# Fitting a minibinder to an aromatic loop on flavodoxin

How does a small protein grip exposed aromatic rings surrounded by hydroxyl groups and negative charges? Covering the rings is favorable, but every polar group buried along the way loses water and needs a new partner. This site on a Bacteroidota flavodoxin poses that problem to a 66-residue minibinder. All structures here are computer-generated, and the effects on binding are predicted from them, not measured.

Target sequence: MKTGLFYGTGTEKTTFVANKIRKAFGEDQIDIIPVESAWKRDFEAYDHIIAGTSTWFDGELPTYWDEIIPELVTLDLKNKKVAIFGLGDQTNYPDNFADGVGILADAFTSCGATLVGETSSDDYFFNASKALKNGKLLGLVLDLENQPDQTDKRIERWVKQLKEAFG

Starting binder: RYIDDDDYETQEAYIEIVKEHPNDEDEAYAEMLEFYRENGLDPERLSRRDFEKIYRRVRRRYGLER

The predicted pose of the binder on its target:
């Protein structure tokens, strides 16, 4: 089973989080790919996909993710498992909290991938999020601005959850 | 605390700078690079090509296209 971590943009904070997840997962067990360097066919090379994104403006994907998604949704990702992580700022974007997580989750599942790695919404304070479905977040949300002390433990717990889900 | 490309402050700067220069992409880019320098961001990480994409998105979002 081959695991690939795709993240974007390659900003300092998103790269920092992606590298923490890679380290927690096992650096020899995971390929890490900035979405800036990815082709849509790169997603087909992996049995397990971790996809990470920031959220821009009022609930949009950042550059490069917004370009690759229309191509990605043309793929057949049946039999693949996908886990999503993203950055959010619950104080400044309470109406669009980590919406990028929801957008990616919808895109991957629309082409057949099985979503894993949903998390609790209980420790966040926001009004609305595209990442929220049936009382759960569709992936891991990290808030480096408002809850920096939670980052490491959230990643550690999530990676443990993913290793069980990936099998 | 440092400011990143994805932070509220940077996203607001994009919006404000594009609104100030809706028909002058060169000036908007120069001002955004100055924002990067003033806030500890690396201006080499914001290429003109990437800025052009953001400029067009913000212009469209706020109805500034002509």
């Amino acid at each position: 089973m081959k695991t690939g971590l795709f993240y974007g943009t390659g900003t300092e904070k998103t790269t920092f989080v992606a590298n923490k997840i890679r380290k927690a997962f096992g650096e020899d067990q995971i390929d890490i790919i900035p979405v800036e360097s990815a082709w849509k066919r790169d997603f087909e090379a992996y049995d397990h996909i971790i996809a990470g994104t920031s959220t821009w403006f009022d609930g949009e994907l950042p550059t490069y993710w917004d370009e690759i998604i229309p191509e990605l949704v043309t793929l057949d990702l049946k039999n693949k498992k996908v886990a999503i992580f993203g950055l959010g700022d619950q104080t400044n974007y309470p109406d669009n909290f980590a919406d990028g997580v929801g957008i990616l989750a919808d895109a991957f599942t629309s082409c057949g991938a099985t979503l894993v790695g949903e998390t609790s919404s209980d420790d966040y304070f926001f009004n609305a999020s595209k990442a929220l479905k049936n009382g759960k977040l569709l992936g891991l949300v990290l808030d480096l601005e408002n809850q920096p002390d939670q980052t490491d433990k959230r990643i550690e717990r999530w990676v443990k959850q993913l290793k069980e889900a990936f099998g | 605390r440092y400011i990143d490309d994805d932070d509220y402050e940077t996203q607001e700067a994009y919006i404000e700078i594009v609104k100030e220069h809706p028909n002058d992409e060169d000036e908007a880019y120069a001002e955004m690079l100055e924002f990067y320098r003033e806030n500890g961001l690396d201006p080499e990480r914001l290429s003109r090509r990437d800025f052009e994409k953001i400029y067009r998105r913000v212009r469209r979002r706020y109805g500034l296209e002509r």

The target's Trp56 and Phe57 share a loop, with acidic Asp58, Glu60, Asp66 and Glu67 nearby and a polar patch at Thr11, Thr14 and Ser54. The binder faces them with its N-terminal loop and helices 1 and 3. Every change is made to the binder and judged against the best design so far, initially the starting sequence.

## 1. Position 6

What does Asp6Ser do in the N-terminal loop? Predicted stability stays about the same. Aspartate hydrogen-bonds to the target's Thr11, Thr14, Ser54 and Trp56, while serine keeps only the bonds to Ser54 and Trp56. A neutral hydroxyl may cost less to bury, offsetting the loss. The change is not kept.

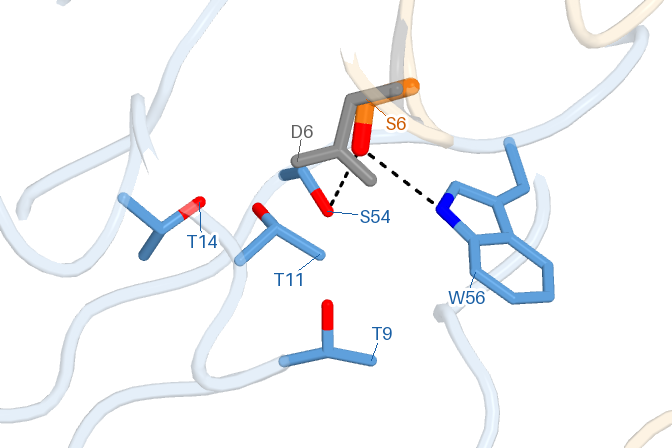
Asp6Ser, with the old side chain gray, the new one orange, and target Thr11, Thr14, Ser54 and Trp56 blue. Throughout, dashed lines are the polar contacts of just the one model drawn; the text goes by what most predictions agree on, which may be fewer bonds.

## 2. Position 57

How does helix 3 fare with Arg57Ile? The change is predicted to destabilize the complex. Arginine lies against the target's Phe57, forms salt bridges with Glu60 and Asp66, and hydrogen-bonds to the Leu61 backbone. Isoleucine retains only the ring contact, suggesting that the charged tip matters.

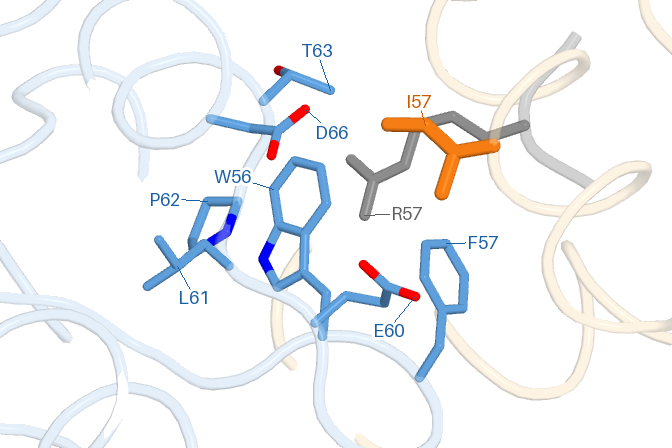
Arg57Ile beside target Phe57, Glu60, Leu61 and Asp66.

## 3. Positions 45, 53, 54 and 61

What if Arg45Ser, Lys53Ser, Ile54Tyr and Arg61Tyr come together? They are predicted to destabilize the complex greatly, and no reliable binding arrangement emerges. Loop residue Arg45 only grazes the target, but in helix 3, Ile54 touches target Trp56, Lys53 pairs with target Glu67, and Arg61 with target Asp58 and Glu60. Removing positive charge opposite these acids plausibly contributes.

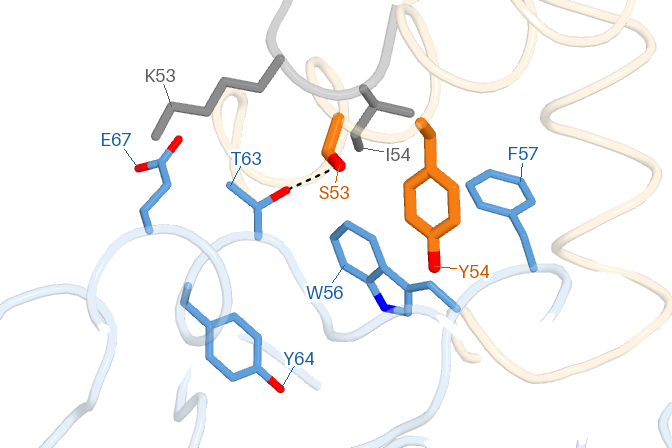
Ile54Tyr and Lys53Ser near target Trp56, Phe57 and Glu67.

## 4. Positions 2, 7, 10 and 11

Do Tyr2Arg, Asp7Glu, Thr10Leu and Gln11Tyr help? A large destabilization is predicted, with the binder's placement uncertain. Beforehand, Tyr2 and Thr10 have no consistent partners, Asp7 pairs with target Lys13, and Gln11 in helix 1 nestles against target Trp56 and Phe57. Tyrosine might crowd those rings, though this design cannot isolate a cause.

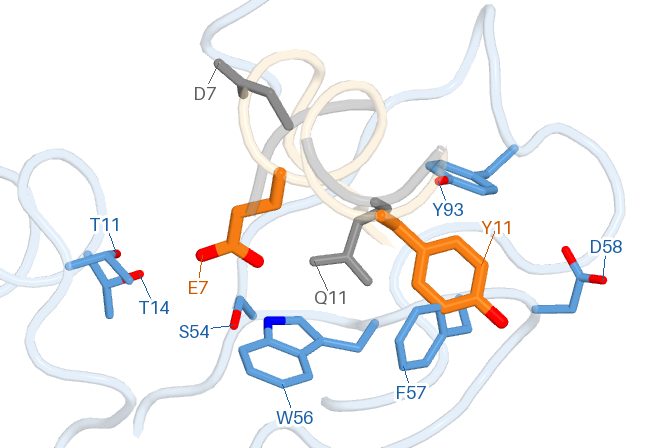
Gln11Tyr and Asp7Glu, laid onto the earlier pose, near target Thr14, Trp56 and Phe57.

## 5. Positions 1, 4, 8 and 53

What follows from Arg1Asn, Asp4His, Tyr8Asn and Lys53Gln? The set is predicted to destabilize the complex severely. Arg1 has no regular partner, but Asp4 meets target Lys13, Tyr8 rests on target Asn92 and Tyr93, and Lys53 pairs with target Glu67. Without a dependable new structure, we cannot tell which disturbance matters.

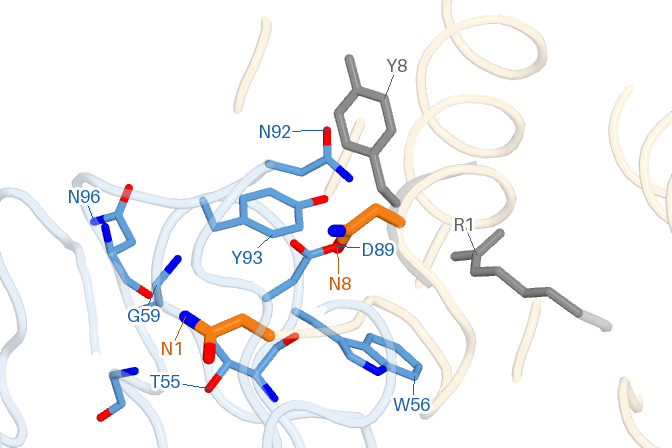
Arg1Asn and Tyr8Asn, laid onto the earlier pose, with target Trp56, Asn92 and Tyr93.

## 6. Positions 1, 2, 8 and 50

And Arg1Met, Tyr2Arg, Tyr8Pro and Asp50Tyr? Together they are predicted to destabilize the complex. Met1 gains contact with target Glu12, Lys13 and Phe16, and the Arg2 backbone bonds to target Glu12. However, Pro8 keeps target Tyr93 while losing Asn92, and Tyr50 trades a hydrogen bond to target Tyr64 for contact with Thr63. New contacts need not repay lost ones.

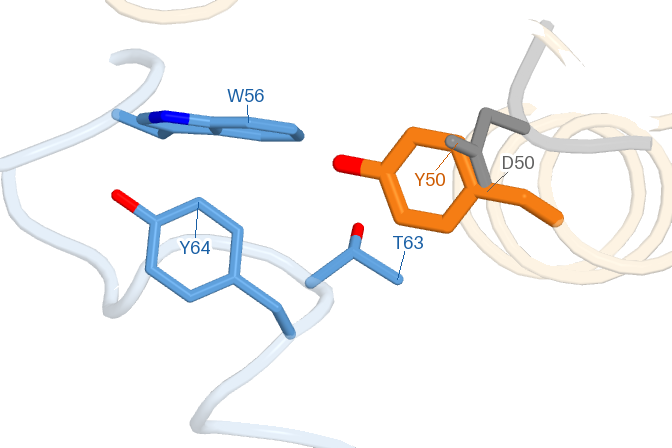
Asp50Tyr beside target Trp56, Thr63 and Tyr64.

## 7. Positions 6, 7, 15 and 54

Where do Asp6Ile, Asp7Asn, Ile15Val and Ile54Tyr lead? To a strong predicted destabilization, with no trustworthy bound structure. Ile6 has no side-chain group to hydrogen-bond with the polar patch, and Asn7 cannot form a salt bridge. The other changes resize side chains touching target Phe57 and Trp56, so any could contribute.

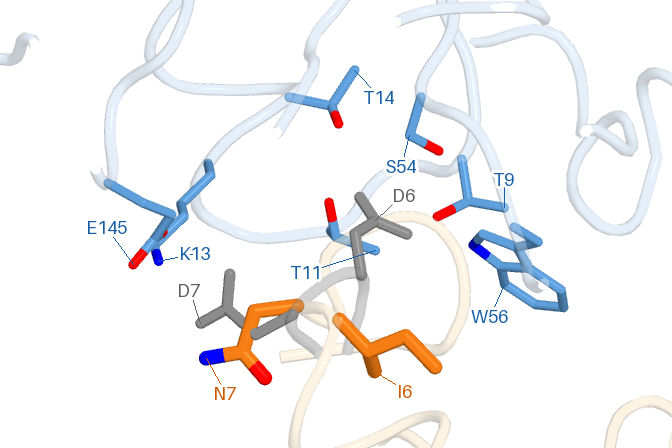
Asp6Ile and Asp7Asn, laid onto the earlier pose, near target Thr11, Lys13, Thr14 and Ser54.

## 8. Position 50

Does Asp50Phe suit helix 3? It leaves predicted stability essentially unchanged. The hydrogen bond to target Tyr64 gives way to ring contacts with the target's Thr9, Trp56, Thr63 and Tyr64, apparently an even exchange. Asp50 stays.

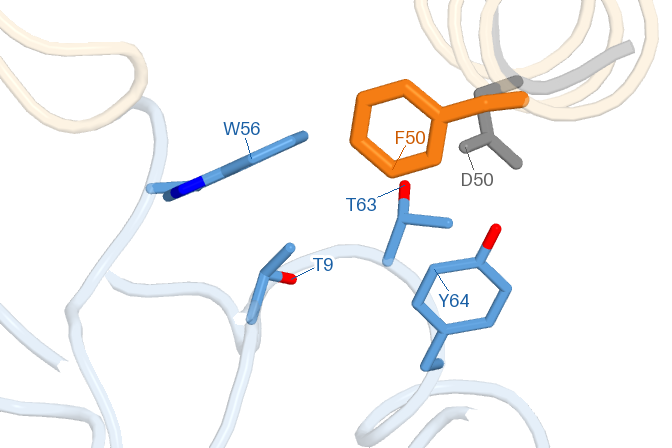
Asp50Phe among target Thr9, Trp56, Thr63 and Tyr64.

## 9. Position 61

Can a change as conservative as Arg61Lys matter? Yes, it is predicted to stabilize the complex and is carried into the new best design so far. From helix 3, lysine preserves the salt bridges to target Asp58 and Glu60 but no longer presses against Asp58. These contacts do not explain the gain.

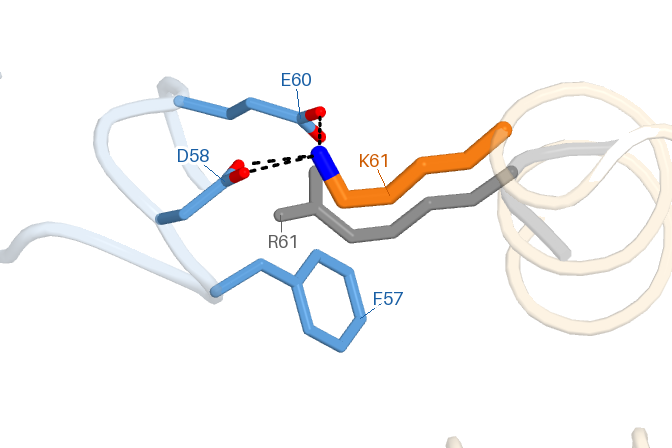
Arg61Lys beside target Phe57, Asp58 and Glu60.

## 10. Position 11

What about Gln11Ile in helix 1? Destabilization is predicted, relative to the Lys61 design. Isoleucine still touches target Trp56 and Phe57 but lacks glutamine's hydrogen bond to the Phe57 backbone. Even beside aromatic rings, a well-placed amide seems valuable.

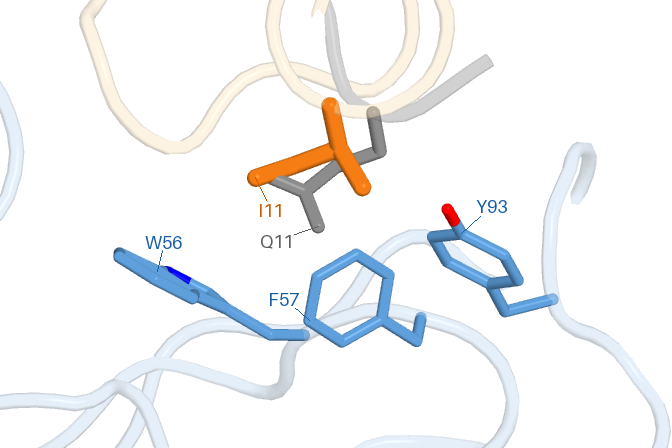
Gln11Ile beside target Trp56, Phe57 and Tyr93.

## 11. Positions 6, 45, 50 and 57

How do Asp6Tyr, Arg45Lys, Asp50Ser and Arg57Val combine? They are predicted to destabilize the complex sharply, leaving the binding mode unresolved. Like isoleucine, Val57 cannot pair with target Glu60 and Asp66, and Tyr6 may be too large for the polar patch. Neither explanation is tested separately here.

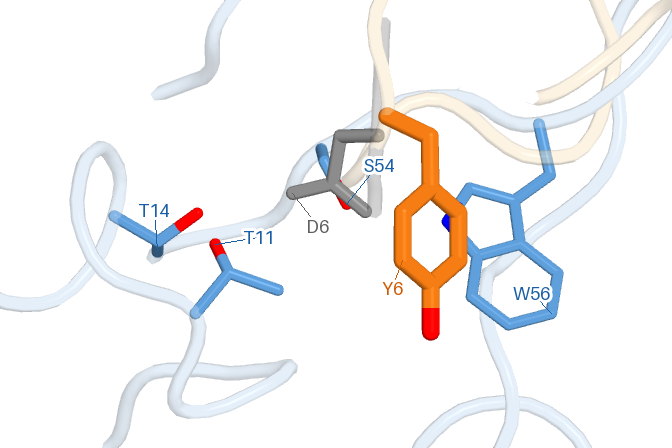
Asp6Tyr, laid onto the earlier pose, among target Thr11, Thr14, Ser54 and Trp56.

## 12. Position 57

Would a polar replacement, Arg57Asn, serve? It is predicted to destabilize the complex. Asparagine hydrogen-bonds to target Glu60 but loses the salt bridges and the contacts with target Phe57 and Leu61. Taken with isoleucine, this suggests that the position needs arginine's combination of reach and charge.

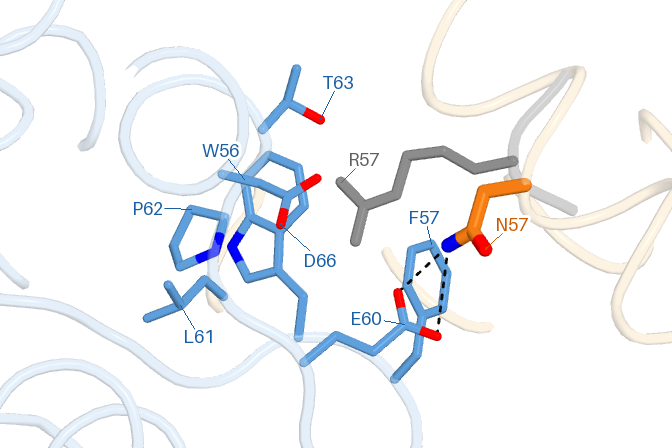
Arg57Asn beside target Phe57, Glu60, Leu61 and Asp66.

## 13. Position 11

What does Gln11Tyr do alone? It is predicted to destabilize the complex greatly, and the binder cannot be placed reliably. A rigid ring probably fits poorly where glutamine reaches the backbone of target Phe57. This change could be enough to account for design 4.

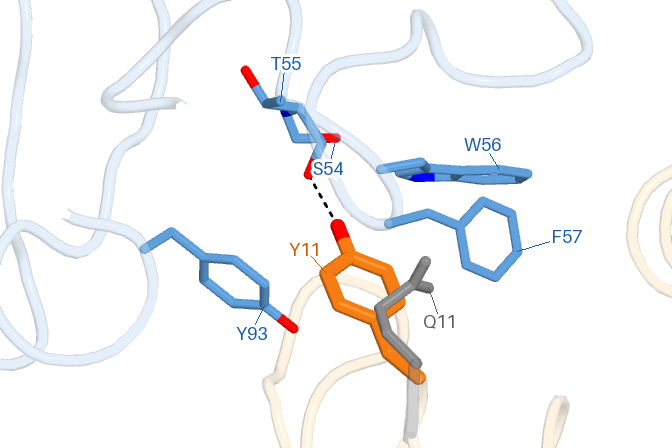
Gln11Tyr near target Trp56, Phe57 and Tyr93.

## 14. Positions 6, 11, 15 and 50

What should we expect from Asp6Phe, Gln11Glu, Ile15Val and Asp50Gln? The prediction is a major destabilization. Phe6 leans on target Trp56 and Phe57 without aspartate's hydrogen bonds. Glu11 keeps the bond to the target's Phe57 backbone and adds one to Tyr93, but Val15 scarcely reaches target Phe57 and Gln50 loses target Tyr64. The losses appear to outweigh the gains.

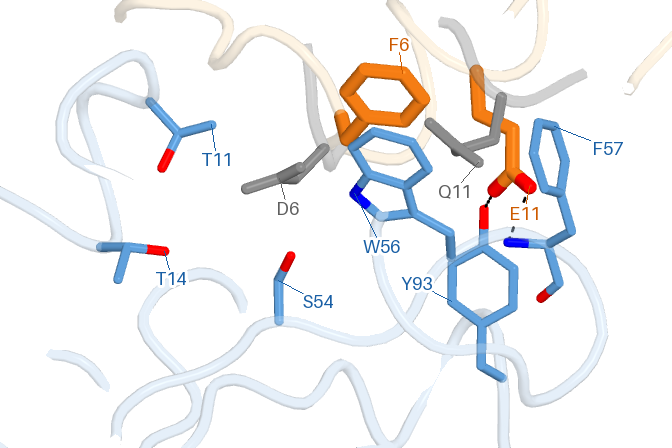
Asp6Phe and Gln11Glu with target Ser54, Trp56, Phe57 and Tyr93.

## 15. Position 6

How is Asp6Leu received? Leucine is predicted to destabilize the complex. It finds no lasting partner, the binder shifts, and Asp7 loses its salt bridge to target Lys13. Since serine is tolerated, the polar patch seems to ask for a small hydrogen-bonding group, charged or not.

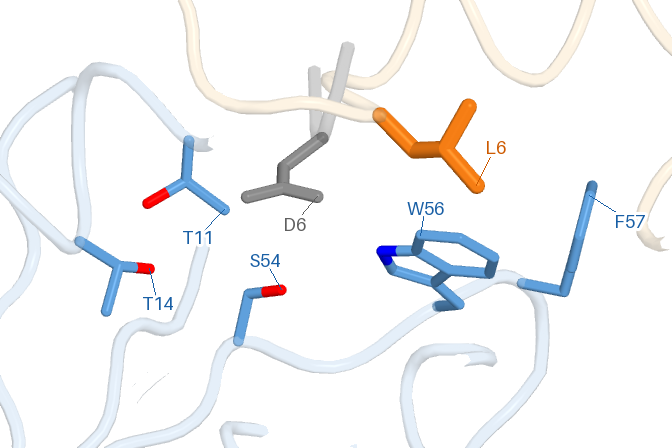
Asp6Leu near target Thr11, Thr14, Ser54 and Trp56.

## 16. Positions 8, 14, 45 and 54

What comes of Tyr8Arg, Tyr14Phe, Arg45Tyr and Ile54Gln? They are predicted to destabilize the complex heavily, with no convincing fit. Binder Tyr14 and Arg45 only brush the target beforehand. Suspicion therefore falls, without proof, on replacing Tyr8 beside target Tyr93 and nonpolar Ile54 beside target Trp56.

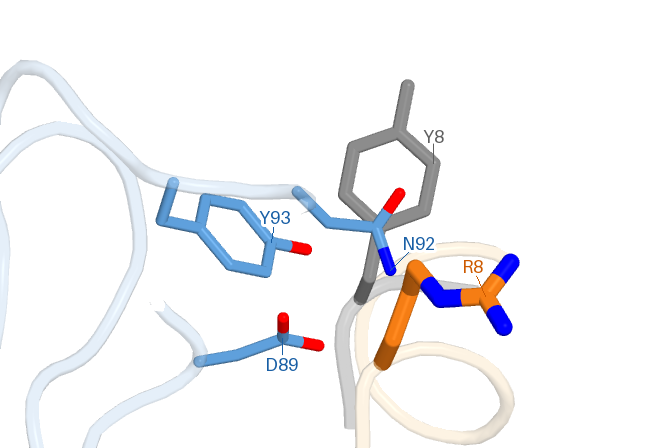
Tyr8Arg near target Asp89, Asn92 and Tyr93.

## 17. Positions 7, 8, 11 and 15

Do Asp7Thr, Tyr8Ile, Gln11Ala and Ile15Val improve the fit? No, a large destabilization is predicted, and the new geometry is uncertain. The helix 1 changes shrink side chains that meet target Tyr93, Trp56 and Phe57 and remove glutamine's amide, possibly leaving too little to hold the rings.

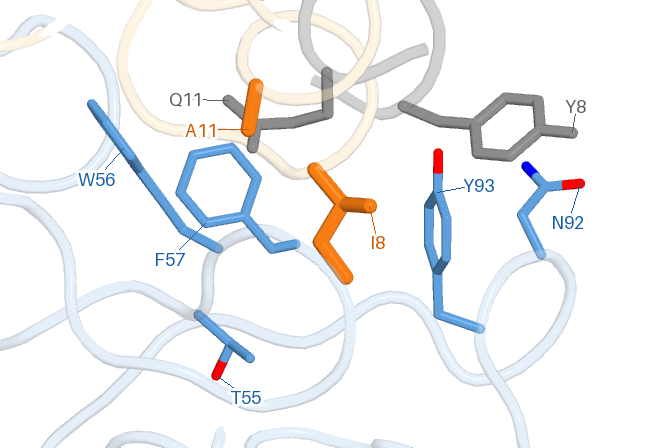
Tyr8Ile and Gln11Ala with target Trp56, Phe57, Asn92 and Tyr93.

## 18. Position 58

What does Val58Trp bring to helix 3? It is predicted to destabilize the complex strongly. Valine sits against target Phe57, and the much larger indole may overfill that space, although no reliable structure is available to confirm this.

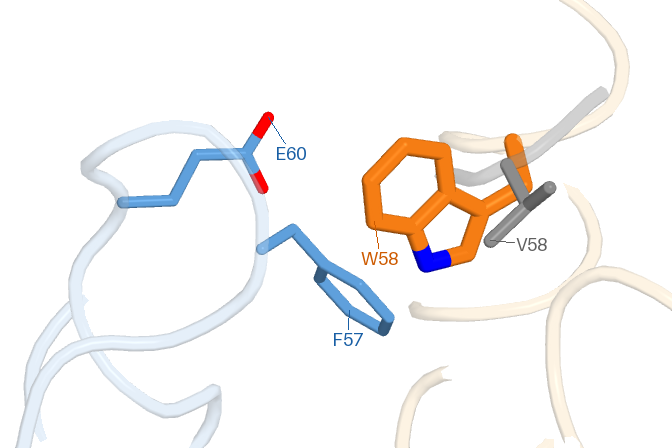
Val58Trp beside target Phe57 and Glu60.

## 19. Positions 2, 5, 7 and 34

What happens with Tyr2Ile, Asp5Glu, Asp7Ser and Glu34Ala? They are predicted to stabilize the complex greatly, and all are kept. Ser7 replaces the salt bridge to target Lys13 with a hydrogen bond and removes a negative charge near target Glu145, while binder Asp4 gains a salt bridge to Lys13. Ile2 touches target Glu12 without the hydrogen bond Tyr2 makes in the Lys61 design. Glu5 has looser contact with target Thr11, and position 34 in helix 2 has no regular target partner before or after. Reduced repulsion from an acidic target is a plausible reason, but no single change can take the credit.

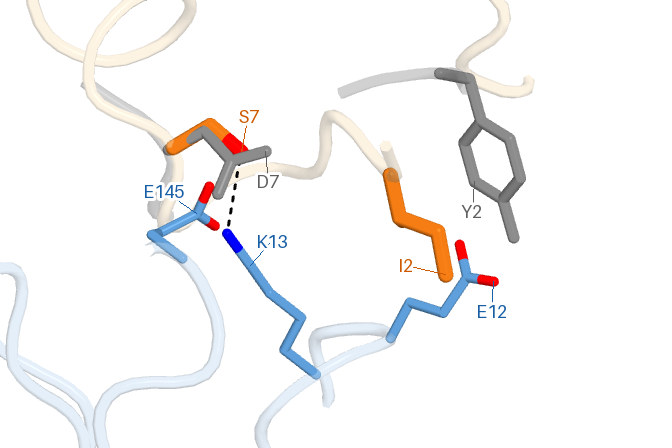
Asp7Ser and Tyr2Ile near target Glu12, Lys13 and Glu145.

## What this target wants

The best design overall is design 19, carrying Tyr2Ile, Asp5Glu, Asp7Ser, Glu34Ala and Arg61Lys. Its interface is modelled with confidence, and its complex is predicted to be far more stable than the starting one.

Final binder: RIIDEDSYETQEAYIEIVKEHPNDEDEAYAEMLAFYRENGLDPERLSRRDFEKIYRRVRRKYGLER

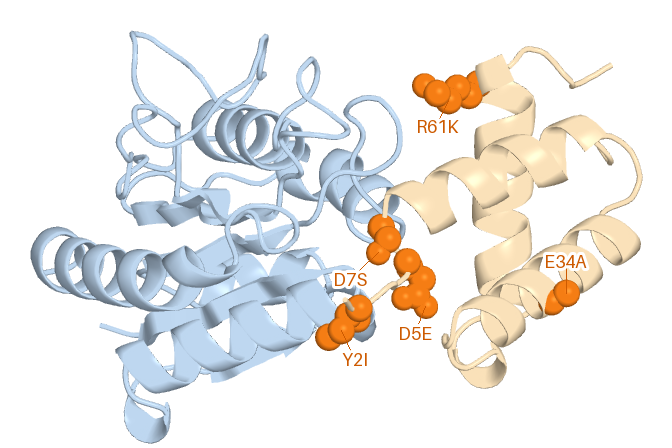
The final complex, with the target pale blue, the binder pale orange, and side chains that differ from the start as orange spheres.

The predictions favor surrounding the target's Trp56 and Phe57 with compact nonpolar side chains at binder positions 15, 54 and 58, alongside Tyr14 and a Gln11 that hydrogen-bonds to the target backbone. Binder Tyr8 covers target Asn92 and Tyr93, although positions 8, 14, 15 and 54 are changed only in groups.

Opposite the target's acids, they favor positive charge along helix 3: arginine at 57, lysine at 61 and probably lysine at 53. Binder position 6 suits a small hydrogen-bonding residue, position 50 accepts aspartate or phenylalanine, and position 7 may benefit from being neutral and polar. They argue against bulky rings at 11 or 58, hydrophobic replacements at 6 or 11, and shorter, uncharged side chains at 57.